The target, a Clostridia protein containing a ribosomal protein L7Ae/L30e/S12e/Gadd45 domain: MQNDKISTYLGFCIRSGKIVFGVDRAEALKKGVHLLIADSTLSENSMKVLVKLKEKFSCPLLVTEGVSLSELLHRPAVKAAAVKDKNLASAILTASASDAQYKLYSGGNN

The starting design, a 66-residue minibinder: MSEKLTQEEFDKLMEIFLELAKEYAREHGLESASEAVFEIVENDEEFEKYQRFMREELEKIRREQQ

This is the structural model for those sequences.
Amino acid sequence: MQNDKISTYLGFCIRSGKIVFGVDRAEALKKGVHLLIADSTLSENSMKVLVKLKEKFSCPLLVTEGVSLSELLHRPAVKAAAVKDKNLASAILTASASDAQYKLYSGGNN
Amino acid sequence: MSEKLTQEEFDKLMEIFLELAKEYAREHGLESASEAVFEIVENDEEFEKYQRFMREELEKIRREQQ
């Protein structure tokens, strides 16, 4: 399981100010988003917004299915996040690729 | 740091930091290394201590690559 690595990268995102939480805050960003993360319990309507943002930012959308985003962040009630650092986004994606708790959004293929 | 880290350097530093976080967790009775990471990054004094250590480790890595 890659949870410790992914939490570590998220912690550095927080320390450096390179992450926003929530669909509304992510939607307000104009550019510079390198990864979107969604909890699998996110509402259908909020997920549709993130799918549109994925296209707007041309970045991956990662869905946590075996772990909650709130658990990874040690923060209550967080179901979406936008990562604004390219290196940290890449590290999160690489760690998640070998862990079935994390799925890339693909509309049903991945 | 004014110069960029290579991907290899970043990966090595992150592995080192994760091991330090595991030690921190044991010393403070935390259930996970991720709890330790967040305690460290949310405390300026702790983070600066680890940041100084990580800078020293980076210098060692670069010397060994020469």
């Amino acid at each position: 399981m890659q949870n410790d690595k992914i939490s570590t990268y998220l912690g550095f995102c927080i320390r450096s100010g390179k992450i926003v939480f929530g669909v509304d805050r992510a939607e307000a960003l104009k550019k510079g988003v390198h990864l979107l993360i969604a909890d699998s319990t996110l509402s259908e309507n909020s997920m549709k917004v993130l799918v549109k943002l994925k296209e707007k930012f041309s970045c991956p959308l990662l869905v946590t299915e075996g772990v909650s985003l709130s658990e990874l962040l040690h923060r209550p009630a967080v179901k979406a996040a936008a990562v604004k650092d390219k290196n940290l986004a890449s590290a999160i994606l690489t760690a998640s690729a070998s862990d079935a708790q994390y799925k890339l959004y693909s509309g049903g293929n991945n | 740091m004014s110069e960029k880290l290579t991907q290899e350097e970043f990966d090595k530093l992150m592995e080192i930091f994760l091991e330090l976080a595991k030690e921190y967790a044991r010393e403070h009775g935390l259930e996970s290394a991720s709890e330790a990471v967040f305690e460290i990054v949310e405390n300026d004094e702790e983070f600066e201590k680890y940041q100084r250590f990580m800078r020293e480790e980076l210098e060692k890595i670069r010397r060994e690559q020469q």

The site centred on a helix near the target's N-terminus, from D4 to R15, with L73, H74, L88 and A91 nearby. The binder met it with three helices, using F10, M14, F17 and L18 from the first, S34, E35, V37, F38 and V41 from the second, and D44 and F47 from the third. All structures and binding outcomes here were computed predictions, not measurements. Each variant was compared with the best design up to that point, called the parent sequence.

## Variant 1: L18F+F38W

Binder L18 rested against target D4, while F38 sat among target S7, L10, G11, I14, L73 and H74. Enlarging both was predicted to be tolerated, with no real gain, and the parent sequence stayed.

F18 reached target K5, T8 and Y9, and W38 hydrogen-bonded to S7. However, target H74 lost its hydrogen bond from binder S34 and its contact with E35, so gains and losses may have cancelled.

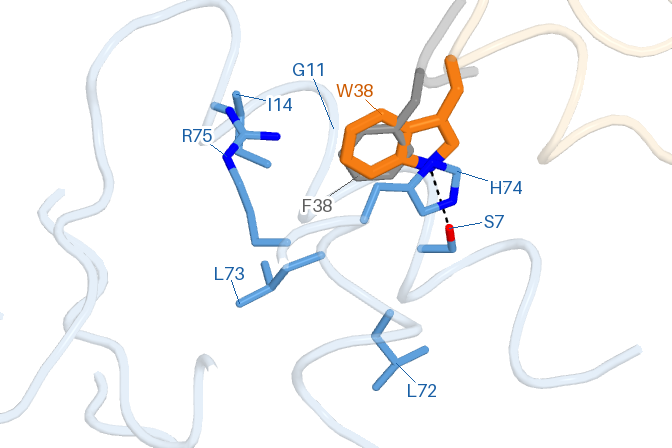
F38W, with the old side chain in gray, the new one in orange, and target residues including S7, I14 and H74 in blue. Only one of the repeated predictions is pictured each time, with dashes for its possible hydrogen bonds; the discussion ignores those that don't recur across predictions.

## Variant 2: F17L+F38W

Tryptophan at 38 was next paired with leucine in place of binder F17, whose ring lay against target T8 and F12. The pair was predicted to be damaging and was dropped.

The binder could not be placed reliably on the target. Losing an aromatic partner for target F12 may have hurt, but the two changes were not separated.

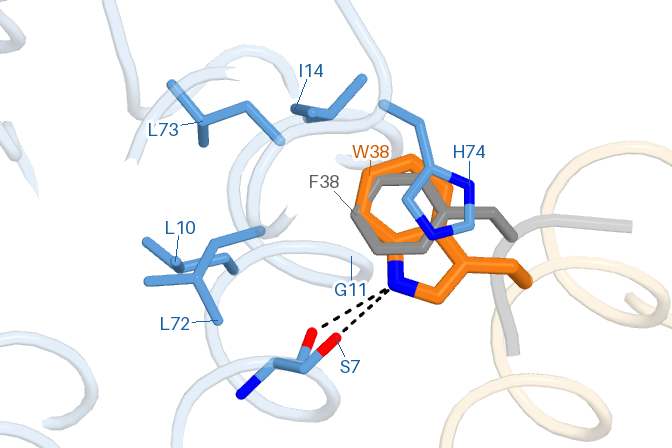
F38W beside target S7, L10, G11, I14 and H74.

## Variant 3: F38Q

Glutamine replaced binder F38, the ring linking the target's N-terminal helix to L73 and H74. This change was predicted to be damaging.

No dependable model of the complex emerged. A flexible, polar amide was probably a poor substitute for a flat hydrophobic ring beside target I14 and L73.

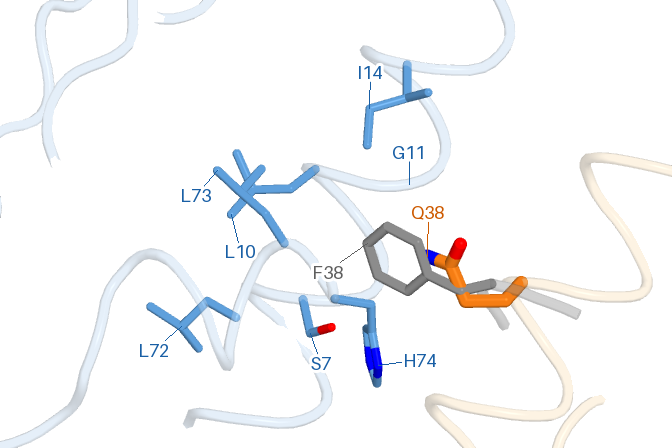
F38Q among target G11, I14, L73 and H74.

## Variant 4: D44I

In the binder's third helix, D44 formed a salt bridge with target R15. Swapping it for isoleucine was predicted to be damaging, so aspartate remained.

The bound arrangement was too uncertain to describe. Isoleucine cannot pair with a positive charge, which made the missing salt bridge the likeliest cause.

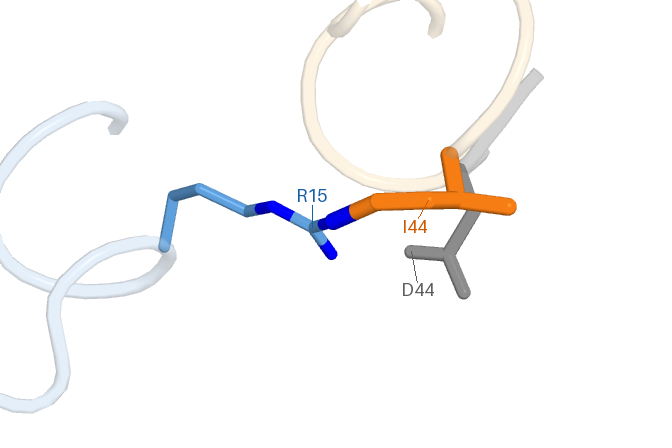
D44I with target R15.

## Variant 5: L18M+V41F

Binder L18 touched target D4, and V41 lay against G11 and R15, with a backbone hydrogen bond to the latter. Together, methionine and phenylalanine were predicted to be advantageous, and this variant became the parent sequence.

M18 contacted target T8. F41 kept valine's partners and added target F12, while binder S34 moved its hydrogen bond from target H74 to D4. Fuller coverage of the target helix may have helped, though neither change could be credited alone.

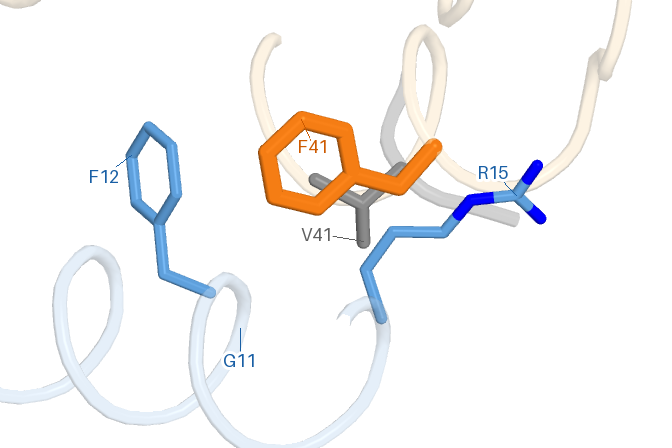
V41F near target G11, F12 and R15.

## Variant 6: F38W

In the new parent sequence, F38 contacted target G11, I14, L73 and H74. Tryptophan, this time as the only change, was predicted to be damaging.

W38 retained those neighbours and hydrogen-bonded to both the side chain and backbone of target S7, while binder S34 lost its packing against S7. The bulkier ring may have crowded this corner more than its hydrogen bonds could repay.

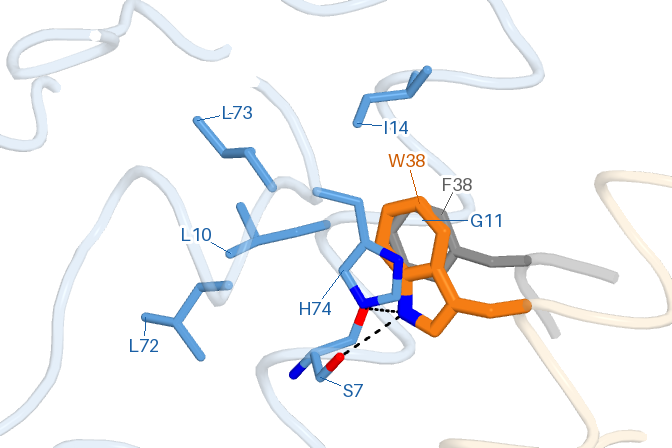
F38W with target S7, G11, I14, L73 and H74.

## Variant 7: M14V

Binder M14 stretched from the first helix to target Y9 and F12. Shortening it to valine was predicted to be damaging.

V14 reached only Y9, and binder Q7 no longer packed against target N87. Methionine's length was probably needed to span both aromatic rings, and valine's branched side chain is also less suited to a helix.

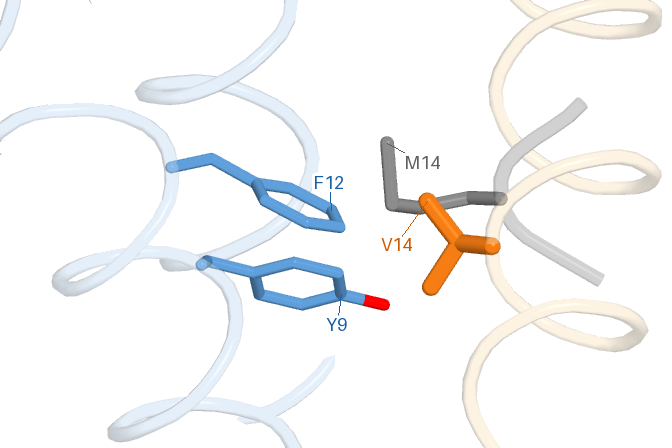
M14V beside target Y9 and F12.

## Variant 8: M18F+F47W

Binder M18 touched target T8, and F47 leaned on R15. Larger side chains at both positions were predicted to be advantageous, and both were carried forward.

F18 covered target D4, K5 and T8, while W47 spanned F12 and R15. A salt bridge also appeared between binder E15 and target K5. The broader rings plausibly improved packing at both ends of the site, although their separate contributions remained unknown.

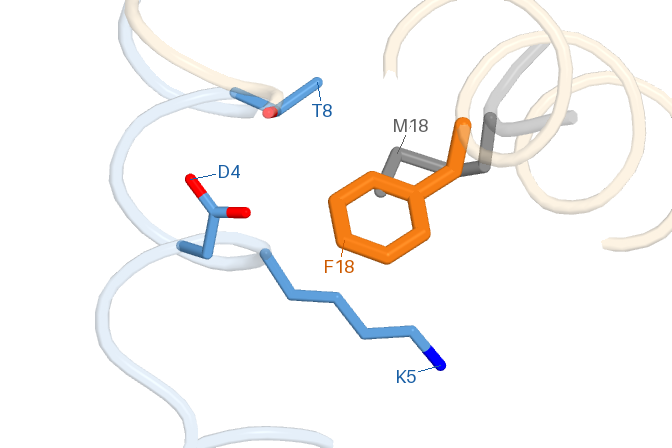
M18F alongside target D4, K5 and T8.

## Variant 9: A33G+F41R

Binder A33 made a backbone hydrogen bond to target D4, and F41 covered G11, F12 and R15. The combination of glycine and arginine was predicted to be damaging and was not kept.

G33 only grazed D4, and binder S34 lost its hydrogen bonds to that residue. R41 bonded to the backbone of target L73 but gave up G11 and F12. Either a glycine-loosened helix or a positive charge beside target R15 could have been responsible.

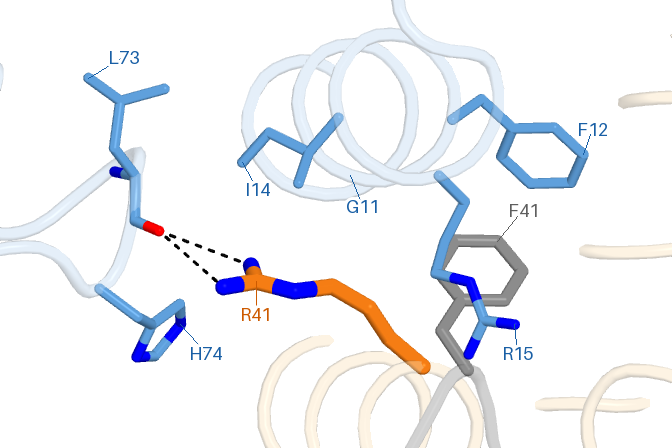
F41R with target G11, F12, R15 and L73.

## Variant 10: E15K+F41V

This variant reversed the charge of binder E15, the salt-bridge partner of target K5, and restored valine where F41 met G11, F12 and R15. It was predicted to be severely damaging.

K15 found no lasting partner, and binder L5 and Q7 lost their hold on target N87. V41 touched the same residues as phenylalanine had. Repulsion from target K5 was a plausible cause, but the smaller side chain at 41 may have contributed too.

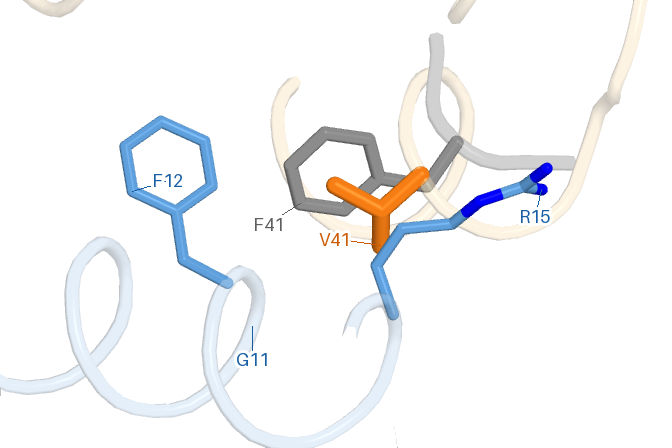
F41V beside target G11, F12 and R15.

## Variant 11: F38W

With F18 and W47 now in the binder, tryptophan again replaced F38 against target G11, I14, L73 and H74. The change was predicted to be damaging here as well.

W38 gained a hydrogen bond to target S7, but binder E15 lost its salt bridge, and A33 and S34 lost their backbone bonds to target D4. Fitting the larger ring seemed to disturb contacts farther along the site.

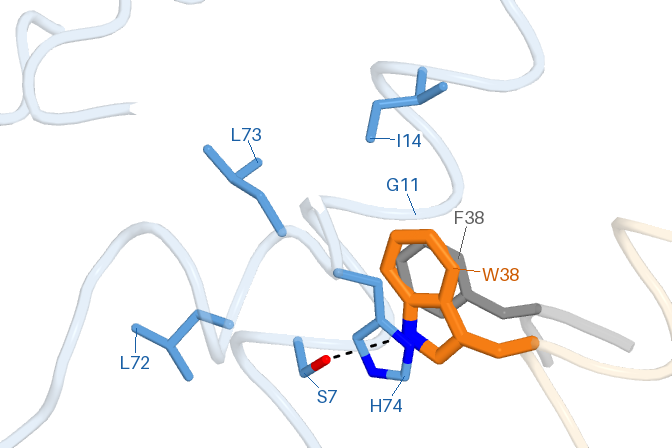
F38W among target S7, I14, L73 and H74.

## Variant 12: L5M

Binder L5, in the loop before the first helix, formed a backbone hydrogen bond to target N87. Methionine was predicted to be tolerated, an essentially neutral result that left the parent sequence unchanged.

M5 made only glancing contact with N87, and binder F41 lost its backbone bond to target R15. Neither bond appeared decisive in this setting.

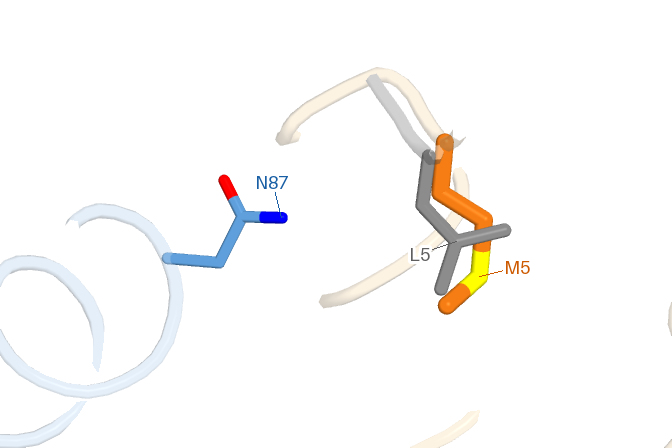
L5M near target N87.

## Variant 13: F38H

Histidine offered a smaller, more polar ring where binder F38 met target G11, I14, L73 and H74. It was predicted to be strongly damaging.

H38 hydrogen-bonded to target S7 and stayed against L73 and H74, but lost G11 and I14. The new polar bonds apparently could not make up for that hydrophobic packing.

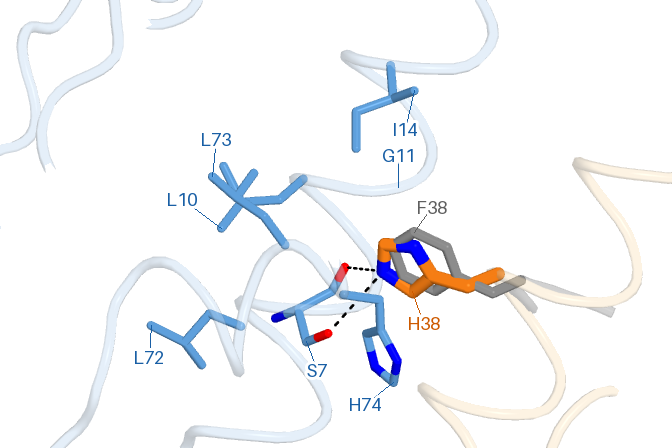
F38H with target S7, G11, I14, L73 and H74.

## Variant 14: Q7T+F38Y

Binder Q7 lay against target N87 and hydrogen-bonded to its backbone. It became threonine, while F38, on the patch around target I14, gained a hydroxyl. The result was predicted to be highly damaging.

T7 scarcely reached N87, and Y38 retained only target H74. Binder A33 and S34 also lost backbone bonds to target D4. Threonine may have been too short and the tyrosine hydroxyl hard to bury, but the blame could not be divided.

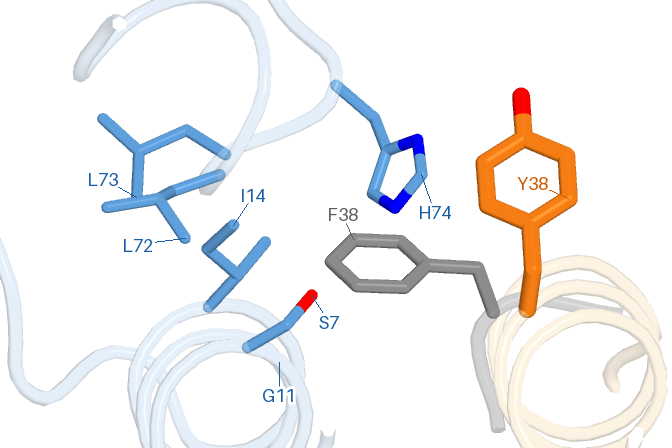
F38Y beside target G11, I14, L73 and H74.

## Variant 15: F41D

Aspartate replaced binder F41, which contacted target G11, F12 and R15 and made a backbone hydrogen bond to R15. This single change was predicted to be strongly advantageous and entered the parent sequence.

D41 kept the backbone bond and packing with R15 but let go of G11 and F12. Elsewhere, binder Q7, M14 and F17 gained contacts with target S90, L88 and T8, respectively. A negative charge near R15 probably helped, although D41 formed no salt bridge in the model. Removing the ring may also have let the first helix settle more closely.

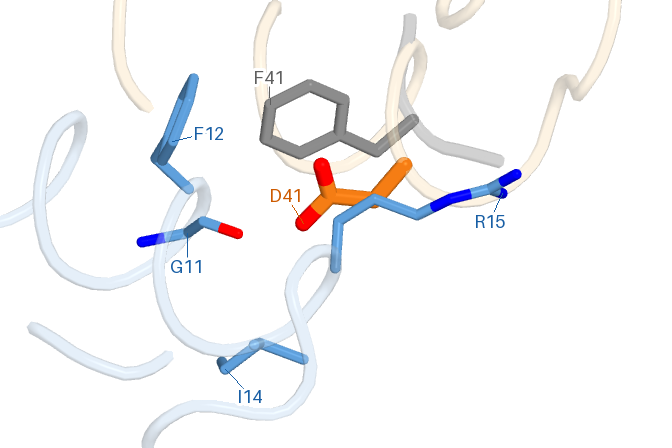
F41D with target G11, F12, I14 and R15.

## Variant 16: F38W+D41V

Binder F38, still against target G11, I14, L73 and H74, became tryptophan, and D41, beside target R15, reverted to valine. The pair was predicted to be very damaging, and the parent sequence stood.

W38 again bonded to target S7. V41 picked up G11 and F12 but lost the backbone bond to R15, and the recent contacts with target S90 and L88 disappeared. The result fitted both a cost for tryptophan and a benefit from aspartate, without separating them.

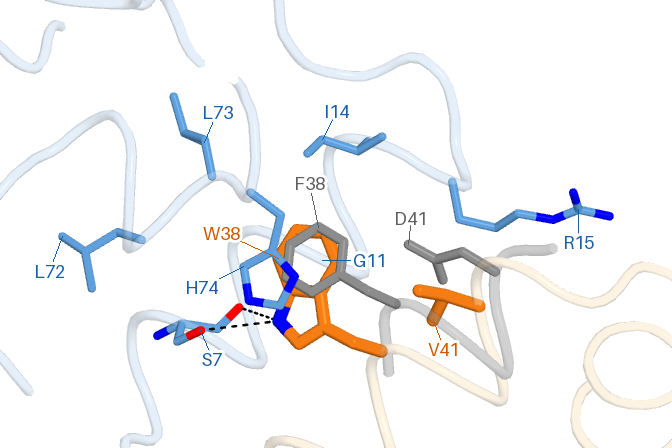
F38W+D41V with target S7, G11, I14, R15 and H74.

## The final design

Variant 15 was the best overall, with a confidently modelled interface and a large predicted advantage over the start. Its net changes were L18F+V41D+F47W.

Its sequence: MSEKLTQEEFDKLMEIFFELAKEYAREHGLESASEAVFEIDENDEEWEKYQRFMREELEKIRREQQ

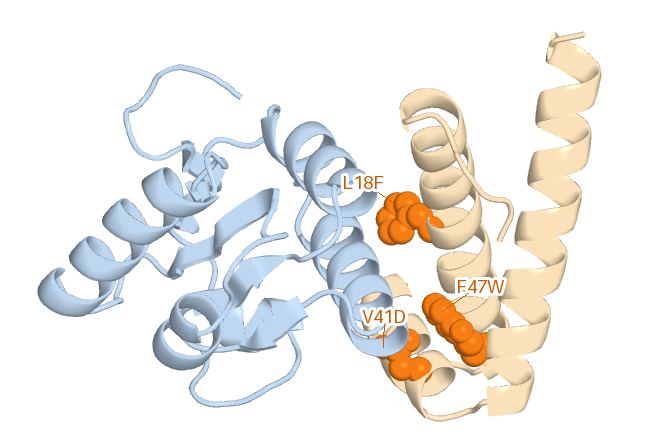
The whole final complex, with the target in pale blue, the binder in pale orange, and side chains that differ from the start as orange spheres.

## What this target wanted

The predictions favored hydrophobic cover along the target's N-terminal helix. Binder position 38 did best with phenylalanine against target G11, I14, L73 and H74, and position 14 with a long methionine reaching Y9 and F12. Aromatic residues at binder 17, 18 and 47 completed that surface, though the evidence for them came from paired changes.

Around this core, the predictions favored acidic binder residues near the target's positive charges: D41 and D44 by R15 and, less cleanly tested, E15 by K5. Hydrogen bonds secured the edges, from binder Q7 to target N87 and from A33 and S34 to target D4.

The choices to avoid were polar or oversized side chains at binder 38, a short one at 14, a hydrophobic one at 44, and probably positive charges at 15 and 41. Extra hydrogen bonds to target S7 never came with a predicted improvement, which suggested that fit and charge mattered more here than adding bonds.